# Reshaping a nanobody against an MmcQ/YjbR family protein

The target is an MmcQ/YjbR family DNA-binding protein from Actinomycetes; the sequence below may be one domain of it. The site is mainly a face of β-strands with neighboring loops. It mixes greasy residues (Phe23, Met25, Phe46, Leu66, Ile73) with basic ones (Arg29, Lys40, Arg68, Arg98).

Target sequence: MASPDDVRTVALGLPEVDEKPHFGMPAFRVADKGFASVTKDHRRLFLHLDVADIEAELVHGDCQRLTRGATLIGLDADLMALDAERLQRLLLAAWRHRAPKKVLGRYES

The binder is a nanobody, a single antibody domain that makes contact mostly through its variable loops, the CDRs. Here CDR3 supplies most of the contacts and CDR2 adds some around Phe23. Residues are numbered sequentially along each chain shown, not by an antibody scheme.

Starting nanobody: EVQLQASGGGFVQPGGSLRLSCAASGYISNYKAMGWFRQAPGKEREFVSAIDISGGSDTYYADSVKGRFTISRDNSKNTVYLQMNSLRAEDTATYYCAPGKYLIFADEADYYDYWGQGTQVTVSS

The predicted pose of the binder on its target:
């Protein structure tokens, strides 16, 4: 369904986003803060999201938690399970979560 | 839960070298990365370097240390090293190592589980 090129296109269309890969994985940052990465095998999309967005998405039963200890920090989604609308929504939510207030203010004005 | 012990810090003149070690006690098979971070008094922890421990040997460095620091691991995969060359006064900090469950966002402390005691590196003339 979704591909790494789809992720790249959507993410780079958001304000102040650049791509800075590491360990051979596509990774996207807003004002130098990471919000999305694709695994090396190009099958999983990792998103840094707030807890409310993570829990809402987990209700669908097709995503996994990213955690630090017991703390939710993000979401692990199957790219093959994401349609275009869901991909766009999740990438925007991750970007919103990580964007500095200055950047977010310009986008929403 | 794995325990990490950083060691090898010390006092060194500018331009000098040190080699830090990060030894794991326990099983690290659930972890994908090992990272080095540093913290000077009154500052936030700062990313230094990370290494993929899950199957590859890929490395990643903060721009401020590229070309001067080298991260590596031993064949047992229980010890990670940080070779620090051409040390500068701004490298003065407590250096911490930590295991990461994921390879994603390897330069962000949020993705590393816990921090053992650090080792002090002091660079002064």

All structures and binding effects here are computed, not measured. Whether any of these designs really binds is unknown. Each candidate modifies the incumbent, the best design so far, and replaces it only if predicted to bind better.

## Leu103Asn/Phe105Tyr/Ala106Arg

All three substitutions fall in CDR3. In the incumbent, Leu103 packs against target Phe23 and Met25. Phe105 covers the strand from Gly34 to Ser37, while its backbone hydrogen-bonds to His22. Ala106 rests on Phe23 and also makes a backbone hydrogen bond to His22.

The candidate is a much poorer predicted binder, and the incumbent stays. The model finds no reliable placement for it, so no new contacts can be read. One plausible reason is bulk: arginine is far larger than the alanine that sits against Phe23.

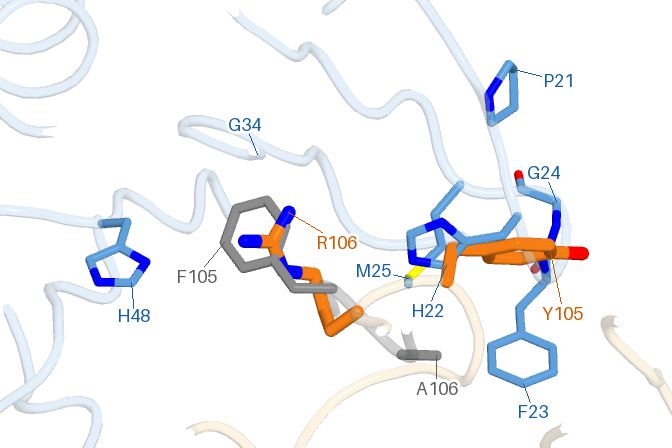
Phe105Tyr and Ala106Arg, with the variant laid onto the earlier design's pose: old side chains gray, new ones orange, and target residues including His22, Phe23 and Gly34 blue. In every panel, a dashed line is a polar contact in that particular model; the description keeps to bonds found in a majority of the models.

## Ile104Val/Tyr112Asp

Ile104, in the middle of CDR3, packs on target Met25, Ser37 and Phe46. Tyr112, near the loop's end, only grazes Arg68.

The modelled interaction gets much weaker, so the incumbent is kept. Again the pose is too uncertain to interpret. Valine is a mild change, and an acid near Arg68 has no obvious charge problem, so the contacts do not explain the size of the drop.

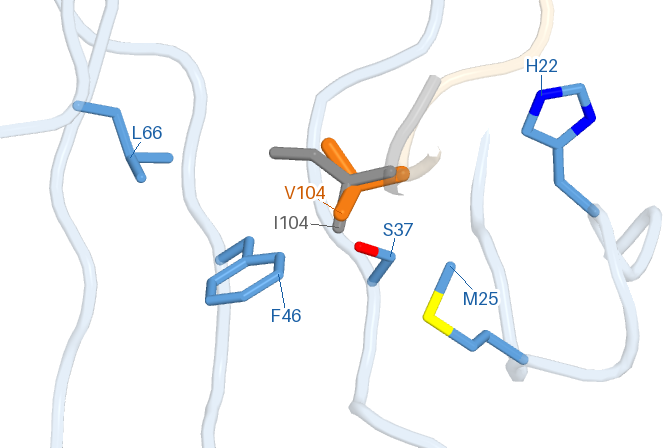
Ile104Val beside target residues Met25, Ser37 and Phe46.

## Phe105Lys/Asp110Phe

This candidate returns to Phe105, which lies over Gly34 to Ser37, and also changes Asp110, whose negative charge pairs with target Arg68.

The predicted effect is strongly negative, and the incumbent is unchanged. With no dependable pose, the reason can only be inferred: phenylalanine at 110 cannot form the salt bridge that aspartate makes with Arg68.

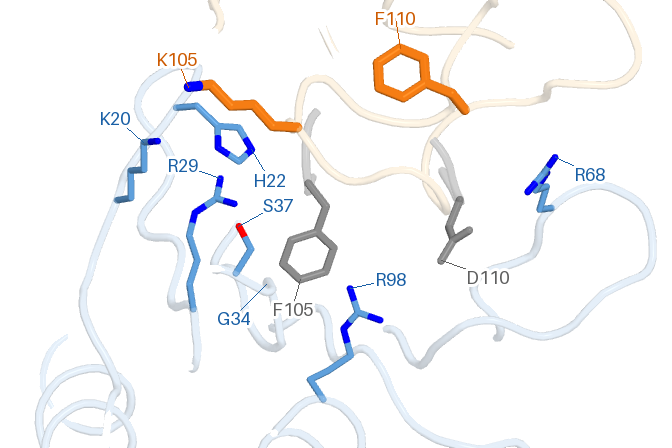
Phe105Lys and Asp110Phe, with the variant laid onto the earlier design's pose, near target residues Gly34, Ser37, Arg68 and Arg98.

## Asp58Gln/Tyr111Lys

Asp58, in CDR2, packs on target Phe23 and forms a salt bridge with Lys40. Tyr111, in CDR3, packs on His48 and Ile73 and hydrogen-bonds to His48.

The pair is predicted to be very harmful, leaving the incumbent in place. The new side chains cannot be positioned with confidence. Glutamine is neutral, so a lost attraction to Lys40 may contribute, but Tyr111Lys could matter just as much.

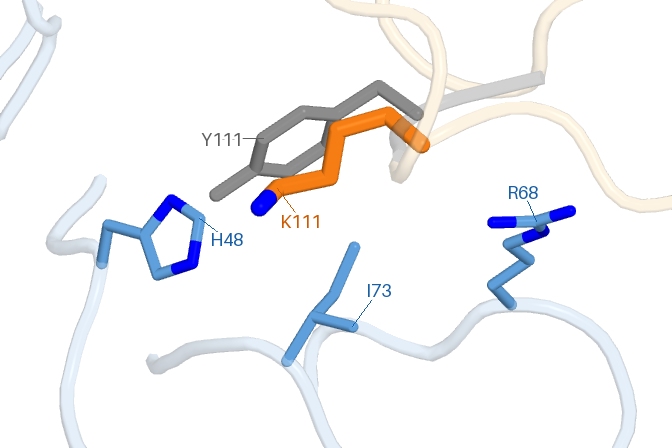
Tyr111Lys, with the variant laid onto the earlier design's pose, near target residues His48, Arg68 and Ile73.

## Thr59Trp/Ile104Asn

Thr59, in CDR2, has only marginal contact with target Phe23. Ile104 makes the nonpolar contacts with Met25, Ser37 and Phe46 described above.

The candidate is a far better predicted binder and becomes the incumbent. Asn104 keeps those three neighbors, adds Thr39, and gains side-chain hydrogen bonds to Ser37 and to the backbone of Val38. Trp59 still makes only slight contact. These gains outnumber Asn104's losses, but Asp58, Asp110 and Tyr111 each lose a polar link to the target. The new hydrogen bonds probably help, though Trp59 is not tested separately.

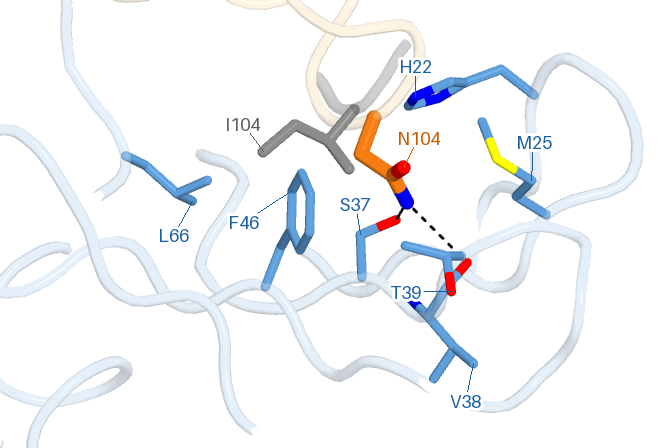
Ile104Asn among target residues Met25, Ser37, Val38, Thr39 and Phe46.

## Ala50Thr/Asp107Arg

Ala50, in CDR2, lies at the edge of target Phe23. Asp107, in CDR3, forms a salt bridge with Arg29.

The pair is predicted to be harmless but no improvement, so the incumbent stays. Thr50 now packs on Phe23. Arg107 hydrogen-bonds to His22 and to the backbone of Lys20, but sits close to Arg29, which carries the same charge. New polar contacts may roughly offset that repulsion.

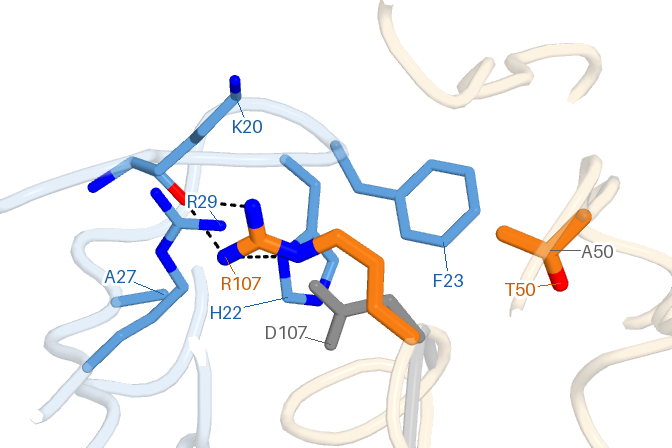
Ala50Thr and Asp107Arg near target residues Lys20, His22, Phe23 and Arg29.

## Asn104Val/Tyr111Leu

Asn104 holds the packing and hydrogen bonds it gained earlier. Tyr111 now packs on target His48, Leu66 and Ile73.

Together the substitutions are predicted to weaken binding greatly, and the incumbent remains. Val104 still packs on Met25, Ser37 and Phe46 but loses Thr39 and both hydrogen bonds. Leu111 retains only Ile73. Valine's side chain cannot hydrogen-bond, which probably costs something here; the share due to Leu111 is unknown.

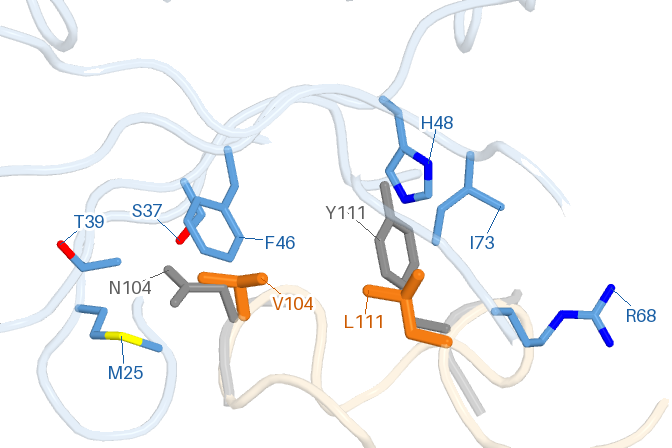
Asn104Val and Tyr111Leu near target residues Ser37, Phe46, His48 and Ile73.

## Tyr102Phe/Asn104Arg

Tyr102, in CDR3, packs on target Phe46 and Leu66, and its side chain hydrogen-bonds to the backbone of Thr67. Asn104 bonds to Ser37 and Val38.

This is a much poorer predicted binder, so the incumbent is retained. No trustworthy pose emerges. Arginine is much larger than asparagine and may not fit the same space, but losing tyrosine's hydroxyl could also contribute.

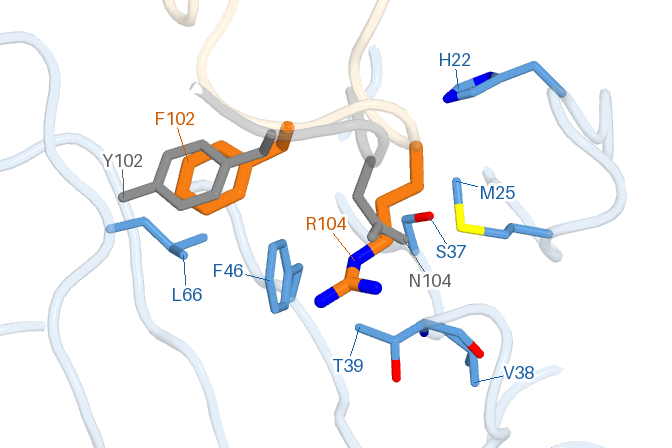
Tyr102Phe and Asn104Arg, with the variant laid onto the earlier design's pose, near target residues Ser37, Val38, Phe46 and Leu66.

## Ile51Phe/Asp52Glu/Tyr112Gln

Two changes are in CDR2, where Ile51 only skims target Phe23 and Asp52 packs on it. The third replaces Tyr112 of CDR3, at the margin of Arg68.

The predicted effect is strongly negative, and the incumbent carries on. The model gives no clear placement. The old residues make few contacts and Asp52Glu preserves the charge, so the interface offers no good explanation.

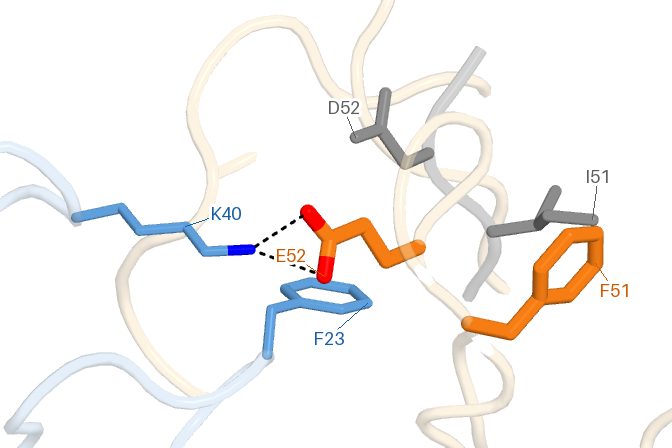
Ile51Phe and Asp52Glu near target residues Phe23 and Lys40.

## Lys101Asn/Tyr102Arg/Phe105Leu

All three positions are in CDR3. Lys101 hydrogen-bonds to target Thr67, and Tyr102 makes its contacts with Phe46, Leu66 and Thr67. Phe105 now reaches Phe46 and Leu47 as well as Gly34 to Ser37.

The modelled interaction becomes much weaker, and the incumbent holds. Its new contacts cannot be determined. Leucine lacks the flat aromatic ring that phenylalanine lays across this surface, a possible factor among three simultaneous changes.

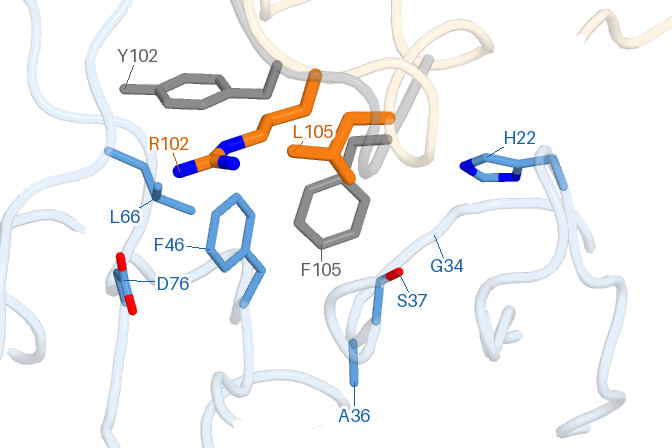
Tyr102Arg and Phe105Leu, with the variant laid onto the earlier design's pose, near target residues Gly34, Ala36, Phe46 and Leu66.

## Lys101Thr/Tyr102Ser/Ala106Leu

Lys101 and Tyr102 are changed again, this time with Ala106, which packs on target Phe23 and makes a backbone hydrogen bond to His22.

The trio is predicted to be very harmful, so nothing is carried forward. Thr101 and Ser102 keep only glancing contacts, and Leu106 packs on Phe23 without the backbone bond. Asn104 also loses its link to Val38. Serine is probably too small to replace tyrosine's packing on Phe46 and Leu66.

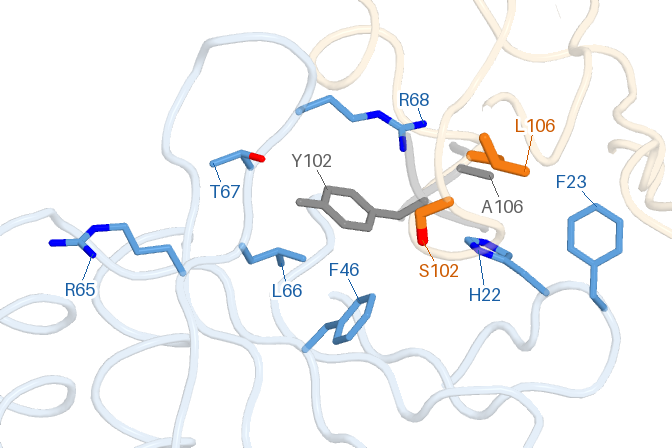
Tyr102Ser and Ala106Leu near target residues Phe23, Phe46, Leu66 and Thr67.

## Asp58Ile/Trp59Ile/Leu103Ile

Asp58 and Leu103 both pack on target Phe23, from CDR2 and CDR3 respectively. Trp59 barely reaches it.

The candidate is predicted to bind far less strongly, and the incumbent stands. Ile58 packs on Phe23 and Met25, but Ile103 loses Phe23 and only skims Met25. Asn104 no longer packs on Met25. Isoleucine at 58 also removes a negative charge near Lys40, which may add to the loss.

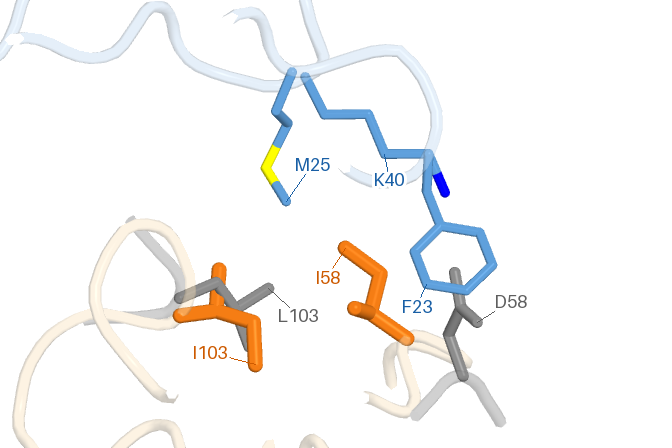
Asp58Ile and Leu103Ile near target residues Phe23, Met25 and Lys40.

## Ala50His/Asp113Asn

Ala50 touches target Phe23 lightly. Asp113, at the end of CDR3, uses its side chain to hydrogen-bond to the backbone of Gly69.

The predicted effect is strongly negative, so the incumbent is kept. His50 gains packing on Phe23 and a hydrogen bond to His22, while Asn113 packs on Arg68 but loses Gly69. The backbones of Phe105 and Ala106 also let go of His22. Removing Asp113's negative charge beside Arg68 may contribute, but the two substitutions are not separated.

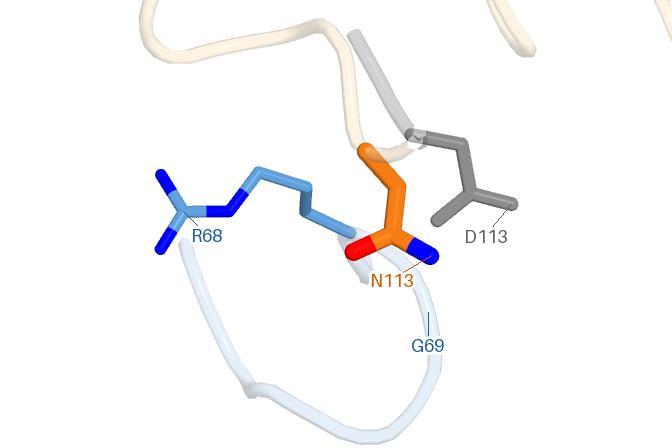
Asp113Asn near target residues Arg68 and Gly69.

## Phe105Ile/Asp113Leu

Phe105 packs broadly on target residues Gly34 to Ser37, Phe46 and Leu47. Asp113 bonds to the backbone of Gly69.

Binding is predicted to weaken greatly, and the incumbent is not replaced. The computed pose is not dependable enough to show new contacts. Isoleucine is greasy but not aromatic, so it may not reproduce the ring's coverage.

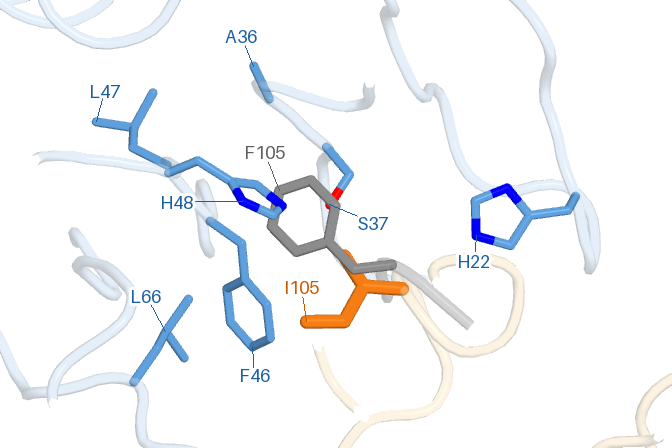
Phe105Ile near target residues Ala36, Ser37, Phe46 and Leu47.

## Gly100Ser/Tyr111Phe

Gly100, early in CDR3, has no lasting contact with the target. Tyr111 packs on His48, Leu66 and Ile73.

The pair is predicted to be helpful and becomes the incumbent. Phe111 keeps the same three neighbors, and Ser100 still touches nothing steadily. Elsewhere, binder Glu44 forms a salt bridge with target Lys33. Phenylalanine may suit this largely greasy pocket because it has no hydroxyl to accommodate, but Ser100's effect is not isolated.

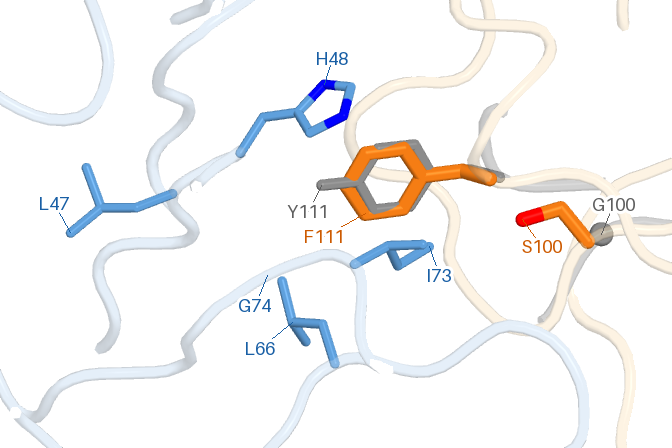
Gly100Ser and Tyr111Phe near target residues His48, Leu66 and Ile73.

## Glu108Asp/Ala109Pro

Glu108, in CDR3, forms a salt bridge with target Arg98, packs on Gly34 and hydrogen-bonds to its backbone. Neighboring Ala109 has no steady contact.

The modelled interaction is essentially unchanged, so the incumbent stays. Asp108 keeps the salt bridge and exchanges its Gly34 contacts for a hydrogen bond to His48. Pro109 remains out of contact. The preserved negative charge probably explains much of the tolerance.

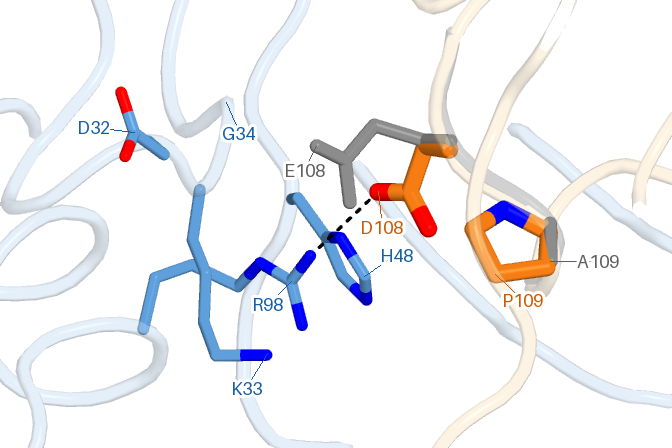
Glu108Asp and Ala109Pro near target residues Gly34, His48 and Arg98.

## Ile28Leu/Trp59Thr/Asp107Phe

Ile28, in CDR1, makes no steady contact, and Trp59 only brushes target Phe23. Asp107 forms its salt bridge with Arg29.

The candidate is a better predicted binder and becomes the incumbent. Phe107 gives up the salt bridge but packs on His22, Ala27, Arg29 and Gly34. Leu28 stays clear of the target, Thr59 has the same slight contact, and Asp58 regains its salt bridge with Lys40. The aromatic ring's wider packing is a likely contributor, though the three changes are not tested apart.

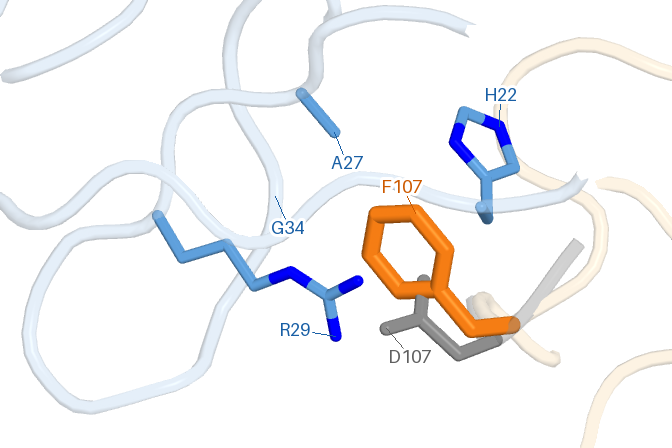
Asp107Phe near target residues His22, Ala27, Arg29 and Gly34.

## The overall best design

The last incumbent is the overall best, predicted to bind far better than the starting nanobody. It differs by Ile28Leu, Gly100Ser, Ile104Asn, Asp107Phe and Tyr111Phe; position 59 is threonine again.

Final nanobody: EVQLQASGGGFVQPGGSLRLSCAASGYLSNYKAMGWFRQAPGKEREFVSAIDISGGSDTYYADSVKGRFTISRDNSKNTVYLQMNSLRAEDTATYYCAPSKYLNFAFEADFYDYWGQGTQVTVSS

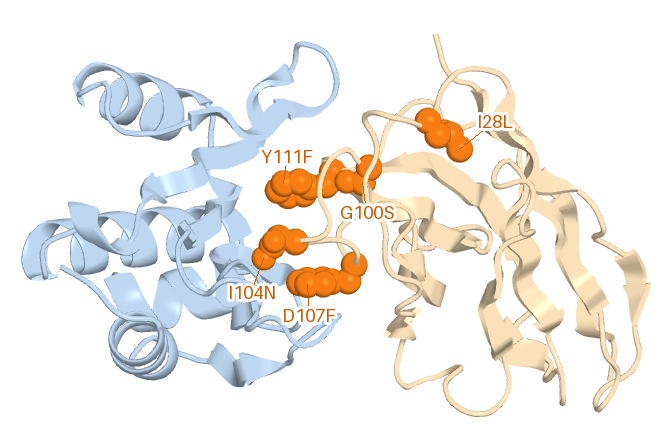
The whole final complex, with the target pale blue, the binder pale orange, and the side chains that differ from the start shown as orange spheres.

## What this target wants from a binder

The predictions favor a CDR3 that combines aromatic packing with well-placed polar groups. Position 105 calls for phenylalanine: candidates with tyrosine, lysine, leucine or isoleucine there all fare much worse, though always alongside other changes. Position 111 also favors an aromatic ring against His48, Leu66 and Ile73; lysine and leucine appear only in poorer candidates.

At 104, a compact side chain that can hydrogen-bond looks best. Asparagine reaches Ser37 and Val38, while candidates with valine or arginine are much weaker. Position 107 is more adaptable: aspartate and arginine give similar predictions in their contexts, and phenylalanine appears in the best design.

Acids suit the basic parts of the site. Asp58 can face Lys40, and Glu108 faces Arg98, where aspartate is tolerated. Asp110 and Asp113 lie near Arg68, and every candidate that removes either charge is much poorer. Tyr102 is worth keeping for its packing on Phe46 and Leu66 and its bond to Thr67; Lys101 also bonds to Thr67. Leu103 and small Ala106 look best left alone around Phe23, as does Ala50, although threonine is harmless there in one pairing.

The predictions therefore advise against trading Phe105 for another residue, neutralizing the acids at 58, 110 or 113, or adding bulk at 106. Most of these lessons come from combined substitutions, so single changes would be the clearest next test.